Q: One glutamate on the target draws both charged and nonpolar side chains from the starting binder. What protein does it belong to?

A: Large ribosomal subunit protein uL24 from Bacteroidota, possibly just one domain of it. The binder is a 125-residue nanobody. Every structure and binding effect here is a computational prediction, with no experimental measurement behind it.

Q: These are the sequences, each numbered sequentially rather than by an antibody scheme.

Target: MKKLILKKGDTVKVISGESRGQEGKIISIDTKKNRVIVEGVNLISKSEKPSAKNTNGGITKKEGSIHISNLMFVEGGKTVRLGRRTDEKTGKTERYSKKTKEAVK

Starting nanobody: QVQLVESGGGSVQAGGSLRLSCAASGNISSFYALGWFRQGPGKEREGVASIRIRIDLTYYTDSVKGRFTISQDNAKNTIYLQMNSLKPEDTAMYFCAGVKEYTPYGLRLEEYDYWGRGTQVTVSS

Backbone model:
């Protein structure tokens, strides 16, 4: 299985599905399922029915996971494709923008 | 290291209101969540309310829904607990707590890493 190119802290945009167009920061990664939690994105709602004793009824929200195939990295407000390359100074793999050819953190 | 300091506790008659404050010594936006926990006489510490700082989502335990409101003032690095319609069973030491990393649960004691010393709330009948 290939190592995920997206990582915690990345800003991403949802490119398909019901959450399409939403952006946020990755706050959790499930590498086994290739799914991530994006803060503030794909909010799942549970409604609480109003009653005579609880006229306010409530909705409990939290982020649902999103498969990485539905996400793209965002840099400077624009979606970009990422690549990997070996940094000659450190010998370590780094990520780079395929558009600018510059490293991304 | 960020410190959390609670204030606003005291004694009040049943049906009354109190507002608790929790001031952080650092930027509260570094927290994933901040919240309030309480421990009544002879009881285990339990979650009361929490707030997702960066997205402003709130969670409440069932026994306080509709009576308590958690809120934040990011500029003052402070969260609040407005407690209305207080009952004697709300008597407890109230603790401010925080967590910086993602957690799937909002009110579980063991997920919080930062703790204040607490402020006492006493509700008399």
């Amino acid at each position: 299985m290939k190592k995920l190119i997206l990582k915690k802290g990345d800003t991403v945009k949802v490119i398909s599905g019901e959450s399409r167009g939403q952006e946020g920061k990755i706050i959790s990664i499930d590498t086994k399922k290739n799914r991530v939690i994006v803060e503030g994105v794909n909010l799942i709602s549970k409604s609480e029915k109003p009653s005579a004793k609880n006229t306010n009824g409530g909705i409990t929200k939290k982020e649902g996971s999103i498969h990485i195939s539905n996400l793209m990295f965002v840099e400077g407000g624009k979606t970009v494709r990422l690549g990997r390359r070996t940094d000659e100074k450190t010998g370590k793999t780094e990520r780079y923008s395929k558009k600018t050819k510059e490293a991304v953190k | 290291q960020v410190q959390l300091v609670e204030s606003g506790g005291g004694s009040v008659q049943a049906g009354g209101s109190l507002r608790l404050s929790c001031a952080a010594s650092g930027n509260i936006s570094s927290f994933y969540a901040l919240g309030w926990f309480r421990q009544g006489p002879g009881k285990e510490r339990e979650g009361v309310a929490s707030i997702r700082i960066r997205i402003d989502l709130t969670y409440y335990t069932d026994s306080v829904k509709g009576r308590f409101t958690i809120s934040q003032d990011n500029a003052k690095n402070t969260i609040y607990l407005q407690m209305n319609s207080l009952k004697p069973e709300d008597t407890a030491m109230y603790f401010c707590a925080g967590v910086k990393e993602y957690t799937p649960y909002g009110l579980r004691l063991e997920e919080y890493d930062y703790w204040g010393r607490g402020t006492q709330v006493t509700v008399s009948s």

How do they meet?

A: The glutamate is the target's Glu39. In the nanobody's CDR2, Arg52 and Arg54 form salt bridges with it and Ile55 rests against it. Arg52 also pairs with the target's Glu63, while the nanobody's Tyr32 and Tyr102 lie against the target's Ile27. Each round makes swaps in the incumbent, the best nanobody so far.

Q: Where does L57E with Y59F land relative to the starting design?

A: Far below it, as predicted, with no reliable pose. In CDR2, Leu57 lies against the target's Lys61, and Tyr59 touches the target's Thr60 and hydrogen-bonds to the Lys61 backbone. Glutamate might seem a natural partner for lysine, but it sacrifices a nonpolar surface, while phenylalanine drops a hydroxyl. The effects cannot be separated here.

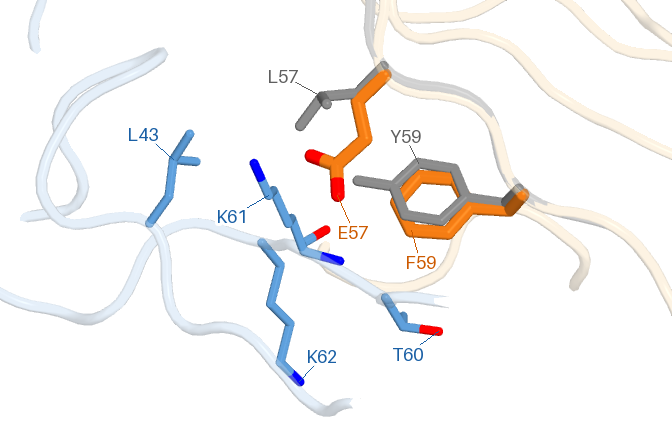
L57E and Y59F laid onto the earlier pose near target Thr60 and Lys61, with old side chains gray, new ones orange and target residues blue. Only one of the repeated predictions is pictured each time, with dashes for its possible hydrogen bonds; a bond that most other predictions lack is treated as absent in the text.

Q: Does I55V with E101Y gain or lose affinity?

A: It loses a great deal of predicted affinity, and no convincing complex emerges. Valine shortens the side chain covering the target's Glu39 and Gly40, and tyrosine removes CDR3's salt bridge to the target's Lys8. Either could matter.

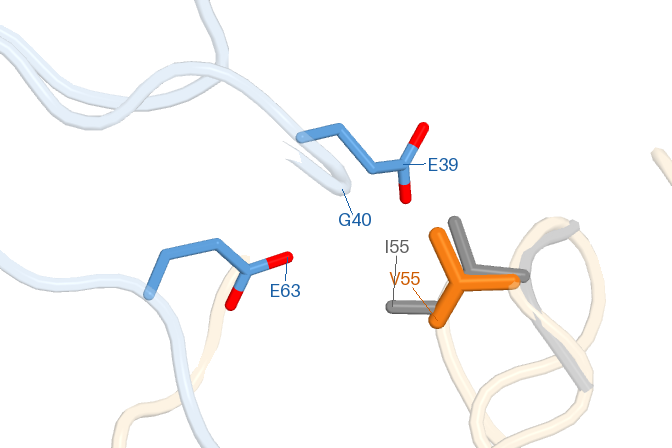
I55V laid onto the earlier pose beside target Glu39, Gly40 and Glu63.

Q: Y59W, E101D and P104I: good idea or bad?

A: Good idea; predicted affinity rises, and this becomes the incumbent. The pose shifts as Trp59 leaves the target's Thr60 and Lys61 to cover its Asn54, Thr55 and Asn56 and hydrogen-bond to its Gly57 backbone. Framework residues join in, Phe37 against the target's Thr55, and Glu46 and Gly47 against its Ala52. Neither Asp101 nor Ile104 holds a steady contact, and Tyr32 leaves the target's Ile27. Engaging this target loop plausibly outweighs the losses, though no swap earns sole credit.

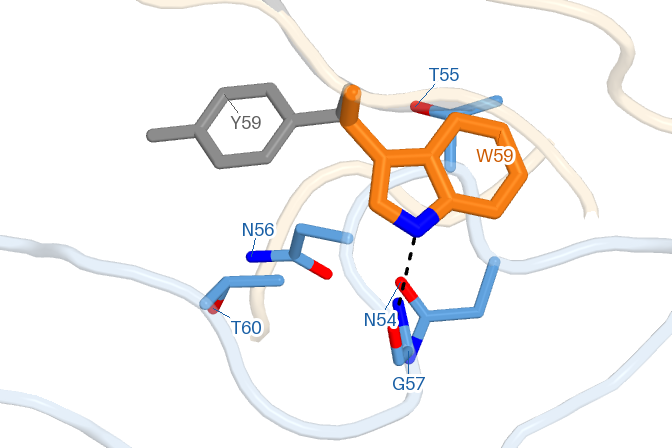
Y59W near target Asn54 to Gly57 and Thr60, with the old binder laid onto the new pose.

Q: Rank R54T, R108N and E110D against the incumbent.

A: The incumbent is predicted to bind far more strongly. The nanobody's Thr54 still touches the target's Glu39 but cannot form arginine's salt bridge. In CDR3, Asn108 keeps contact with the target's Asn54 and adds Lys53, which Asp110 only grazes. Hydrogen bonds to the target's Ala52 and Thr55 also disappear, so the damage extends beyond the missing charge pair.

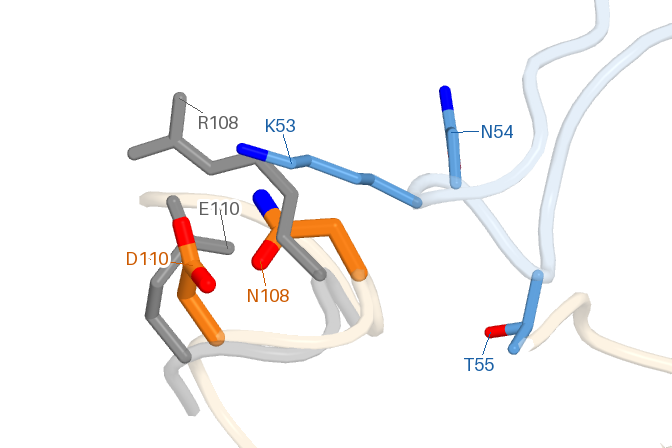
R108N and E110D beside target Lys53, Asn54 and Thr55.

Q: After I55K, I104E and L107Q, how well does it bind?

A: Probably much less well, and its placement is uncertain. Ile55 loses its nonpolar contact with the target's Glu39. In CDR3, Leu107 normally covers the target's Thr55 and Asn56 while its backbone bonds to Thr55, and Ile104 has no steady partner. Every replacement is long and polar, but the culprit is unclear.

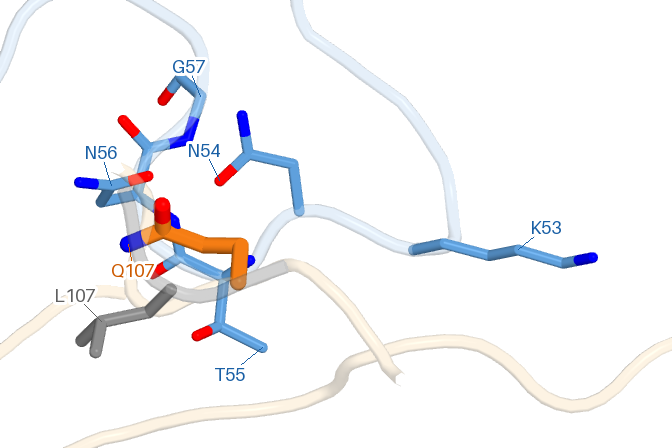
L107Q laid onto the earlier pose along target Lys53 to Gly57.

Q: Any binding benefit from R52G, D101I and Y102G?

A: None. The set is a large predicted liability, without a dependable pose. The glycines remove Arg52's salt bridges to the target's Glu39 and Glu63, and Tyr102's ring from the target's Ile27, Ser28 and Ile37. They may also loosen their loops. Asp101 has no steady contact to lose.

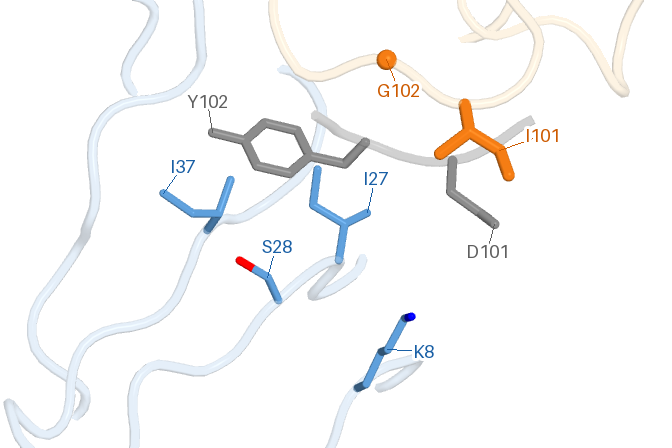
Y102G and D101I near target Lys8, Ile27, Ser28 and Ile37.

Q: Where does the variant with L57E, W59Y and R108Y land?

A: Far below the incumbent in the predictions, with no settled pose. It gives up leucine against the target's Lys61, tryptophan over the loop around the target's Thr55, and arginine against the target's Asn54. L57E has now appeared twice in a collapse, which makes it suspect, although it has company both times.

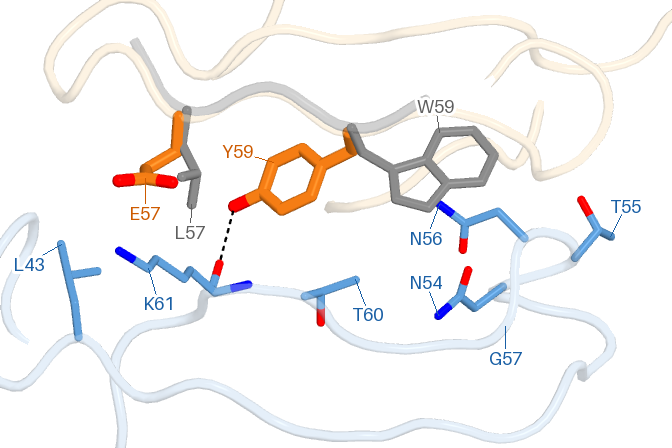
W59Y and L57E near target Asn54 to Gly57, Thr60 and Lys61.

Q: Do W59Y, V99I and L107S gain or lose affinity?

A: They gain predicted affinity and make the new incumbent. Tyr59 returns to the target's Thr60 and Lys61. Ser107 keeps leucine's backbone bonds to the target's Thr55 and adds a hydrogen bond to its Asn56, while Ile99 makes no steady contact. The framework's Tyr60 and Thr61 now bond backbone to backbone with the target's Thr55, though the nanobody's Tyr112 lets go of it. Smaller side chains may let that loop settle closer. Evidently the tryptophan is dispensable.

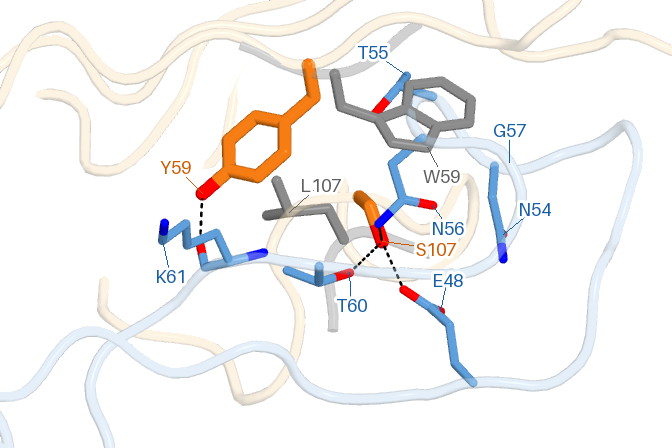
L107S and W59Y near target Thr55, Asn56, Thr60 and Lys61.

Q: Y32F, I104P and S107L: good idea or bad?

A: Bad idea; predicted binding drops sharply. The pose moves, and Leu107 only brushes the target's Thr55 and Asn56, without serine's hydrogen bonds. Ile104 has a backbone bond to the target's Lys62 in the incumbent, which proline loses, perhaps because it has no amide hydrogen. In CDR1, Phe32 hardly reaches the target's Ile27. Leucine and proline both occur in earlier incumbents, so context may matter.

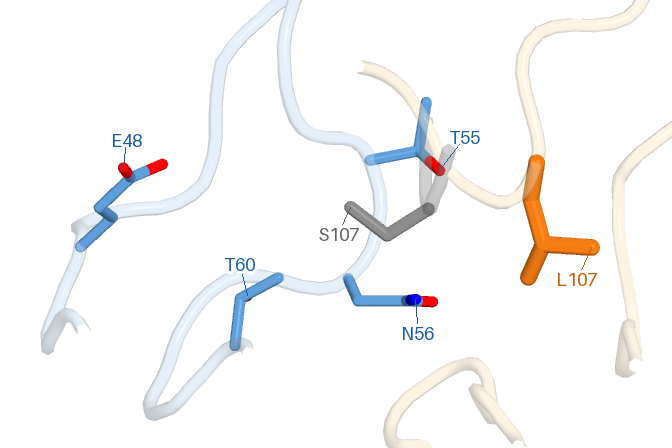
S107L beside target Glu48, Thr55, Asn56 and Thr60.

Q: Which binds more strongly, the incumbent or a variant with R52Q, Y105H and L109M?

A: The incumbent, by a wide predicted margin. Neutral Gln52 trades the salt bridges to the target's Glu39 and Glu63 for a hydrogen bond to Glu63. In CDR3, His105 loses tyrosine's contact with the target's Glu48, and Met109 slips off the target's Lys53. The shifted pose brings Tyr32 onto the target's Glu63 but pulls the framework off its Ala52.

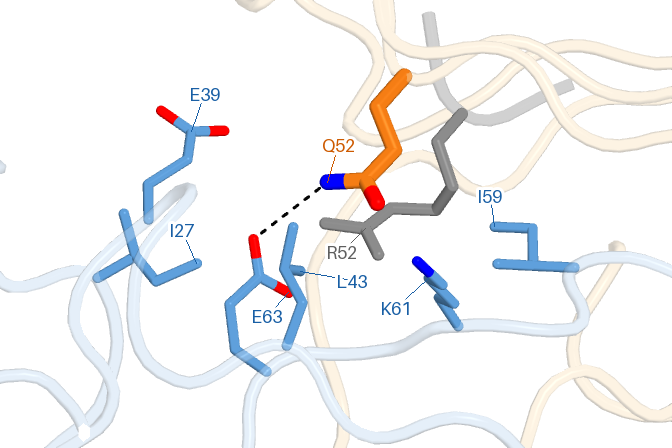
R52Q near target Glu39, Lys61 and Glu63.

Q: How well does it bind after R52S and L109F?

A: Probably far less well, and no pose is trustworthy. Serine is too short and uncharged to bridge the target's Glu39 and Glu63, and phenylalanine puts a rigid ring where leucine fits against the target's Lys53. Each replacement of Arg52 so far accompanies a large loss, suggesting its charge and reach matter.

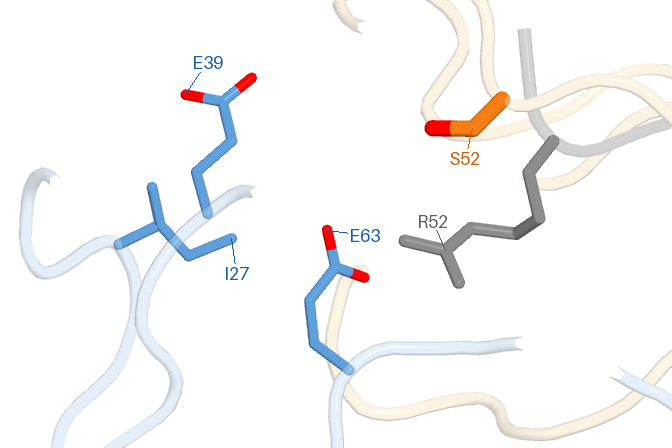
R52S near target Ile27, Glu39 and Glu63.

Q: Any benefit from Y102N, I104R and Y105T?

A: No, a heavy predicted cost, with no clear docking position. CDR3 loses one ring from the target's Ile27, Ser28 and Ile37 and another from its Glu48. Small polar residues probably cannot cover those surfaces, and Arg104 adds positive charge near the target's Lys62.

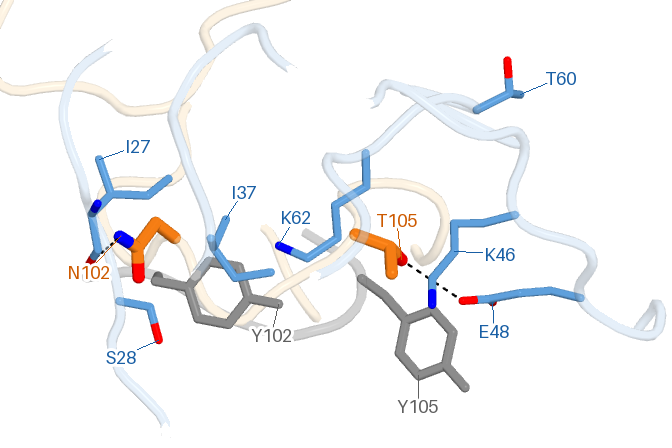
Y102N and Y105T near target Ile27, Ser28, Ile37 and Glu48.

Q: Where do Y32Q, S50R and Y105N put it?

A: Far below the incumbent, by prediction, and without a credible pose. Amides replace the rings against the target's Ile27 and Glu48. In CDR2, little Ser50 touches and hydrogen-bonds to the target's Thr55, where arginine may simply not fit.

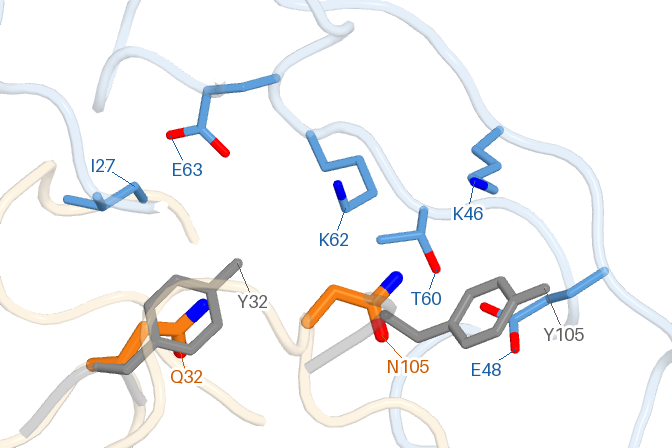
Y105N and Y32Q laid onto the earlier pose near target Ile27, Glu48 and Glu63.

Q: Does Y59F with S107T gain or lose affinity?

A: It gains in the predictions and takes over as incumbent. Phe59 gives up the hydrogen bond to the target's Lys61 backbone, but touches the target's Asn56 as well as Thr60 and Lys61. Thr107 keeps the backbone bonds to the target's Thr55 and rests against Asn56 instead of hydrogen-bonding to it. Snugger nonpolar contact around Asn56 may explain the gain. Tolerating Y59F here also casts more suspicion on L57E in the first round.

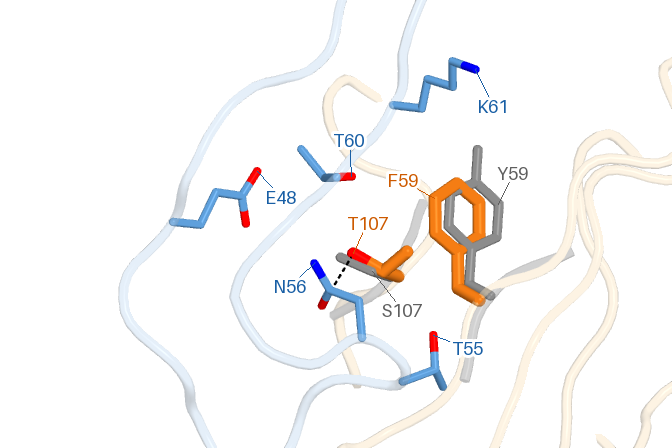
S107T and Y59F around target Thr55, Asn56, Thr60 and Lys61.

Q: Y105K with L109I: good idea or bad?

A: Bad idea, with a steep predicted drop. Lys105 could in principle pair with the target's Glu48, yet it finds no steady partner. Ile109 moves to the target's Asn56, losing leucine's side-chain contact and backbone bond with Lys53. The pose shifts, and the framework releases the target's Ala52 and Thr55. Isoleucine's branching near the backbone may contribute.

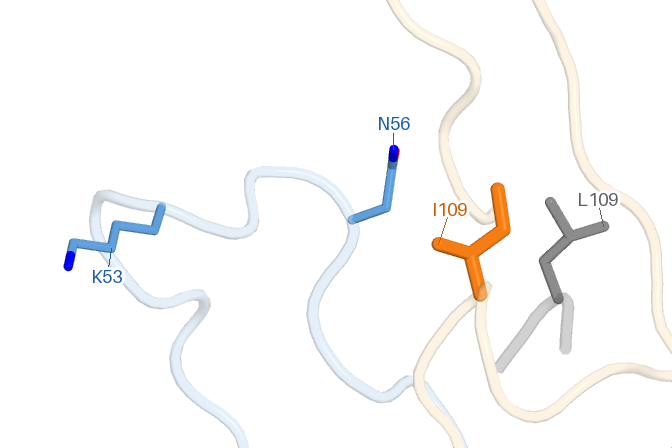
L109I near target Lys53 and Asn56.

Q: Rank L57K, R108L and L109K against the incumbent.

A: The incumbent looks far stronger in the model, and the variant has no reliable pose. Lysines replace the leucines facing the target's Lys61 and Lys53, inviting repulsion. Leu108 cannot keep the salt bridge that Arg108 now makes with the target's Glu48.

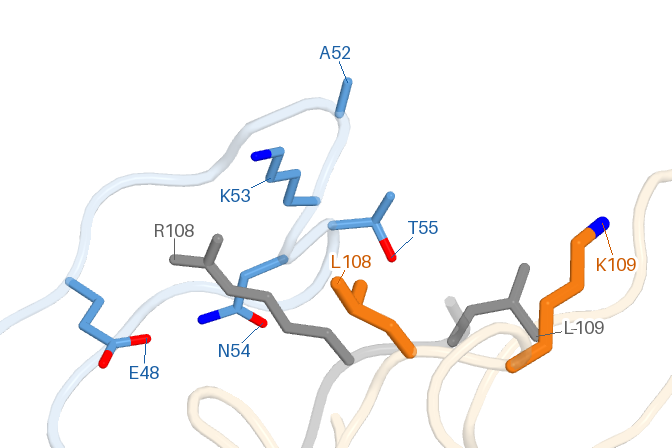
R108L and L109K near target Glu48 and Ala52 to Thr55.

Q: After L57N, Y105W and L109I, how well does it bind?

A: Probably much less well. The nanobody shifts, with Trp105 leaving the target's Glu48 for its Lys61, which Asn57 no longer touches. Ile109 has no steady contact. New bonds to the target's Glu63 apparently cannot make up for the framework losing the target's Ala52 and Thr55.

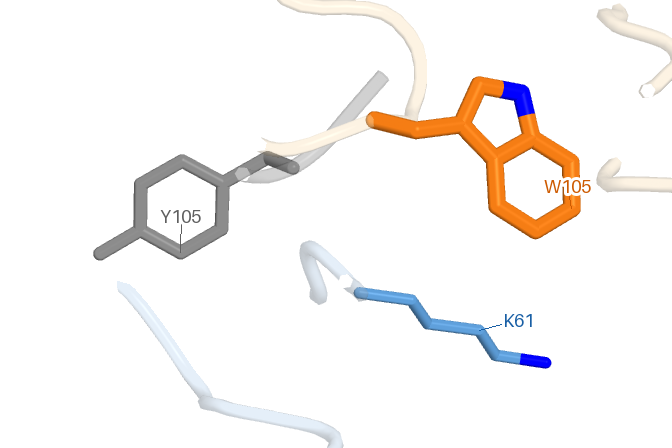
Y105W beside target Lys61, with the old binder laid onto the new pose.

Q: Any benefit from Y32L and S50T?

A: None; the predicted loss is large. Leu32 only skims the target's Ile27, and Thr50 loses serine's hold on the target's Thr55. Backbone bonds from the nanobody's Tyr60 and Thr107 to that threonine go too. An extra methyl may crowd this spot, though its effect is not isolated.

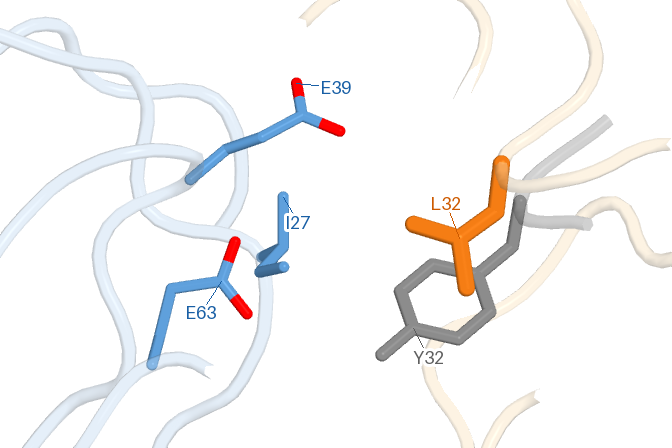
Y32L near target Ile27, Glu39 and Glu63.

Q: Which design comes out best overall?

A: The incumbent from round fourteen, carrying Y59F, V99I, E101D, P104I and L107T relative to the start. It is predicted to bind far better than the starting design, with a confidently modelled interface.

Final nanobody: QVQLVESGGGSVQAGGSLRLSCAASGNISSFYALGWFRQGPGKEREGVASIRIRIDLTFYTDSVKGRFTISQDNAKNTIYLQMNSLKPEDTAMYFCAGIKDYTIYGTRLEEYDYWGRGTQVTVSS

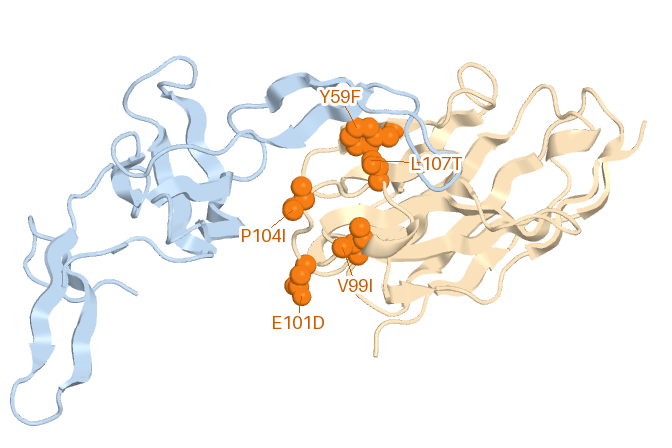
The final complex, target pale blue and binder pale orange, with side chains that differ from the start as orange spheres.

Q: What does this target want from a binder?

A: The predictions favor a close grip on the target's loop from Ala52 to Gly57, above all Thr55. The nanobody holds it through backbone bonds from Gly47, Tyr60, Thr61, Thr107 and Leu109, supported by Phe37 and Glu46. Small hydroxyl-bearing residues suit this region, serine at 50 and threonine or serine at 107, with an aromatic at 59, phenylalanine in the best design.

Around that loop, they favor arginines at 52 and 54 for the target's Glu39, with Arg52 also reaching Glu63, and at 108 for its Glu48. Leucines at 57 and 109 suit the target's Lys61 and Lys53, and isoleucine at 55 its Gly40. Tyrosines at 32 and 102 cover the target's Ile27 patch, and another at 105 meets its Glu48.

Since every round combines swaps, the cautions are inferences: avoid removing those arginines or tyrosines, enlarging Ser50, or replacing those leucines, even with a seemingly complementary charge. New contacts elsewhere are not predicted to repay a weakened hold on the target's Thr55 loop.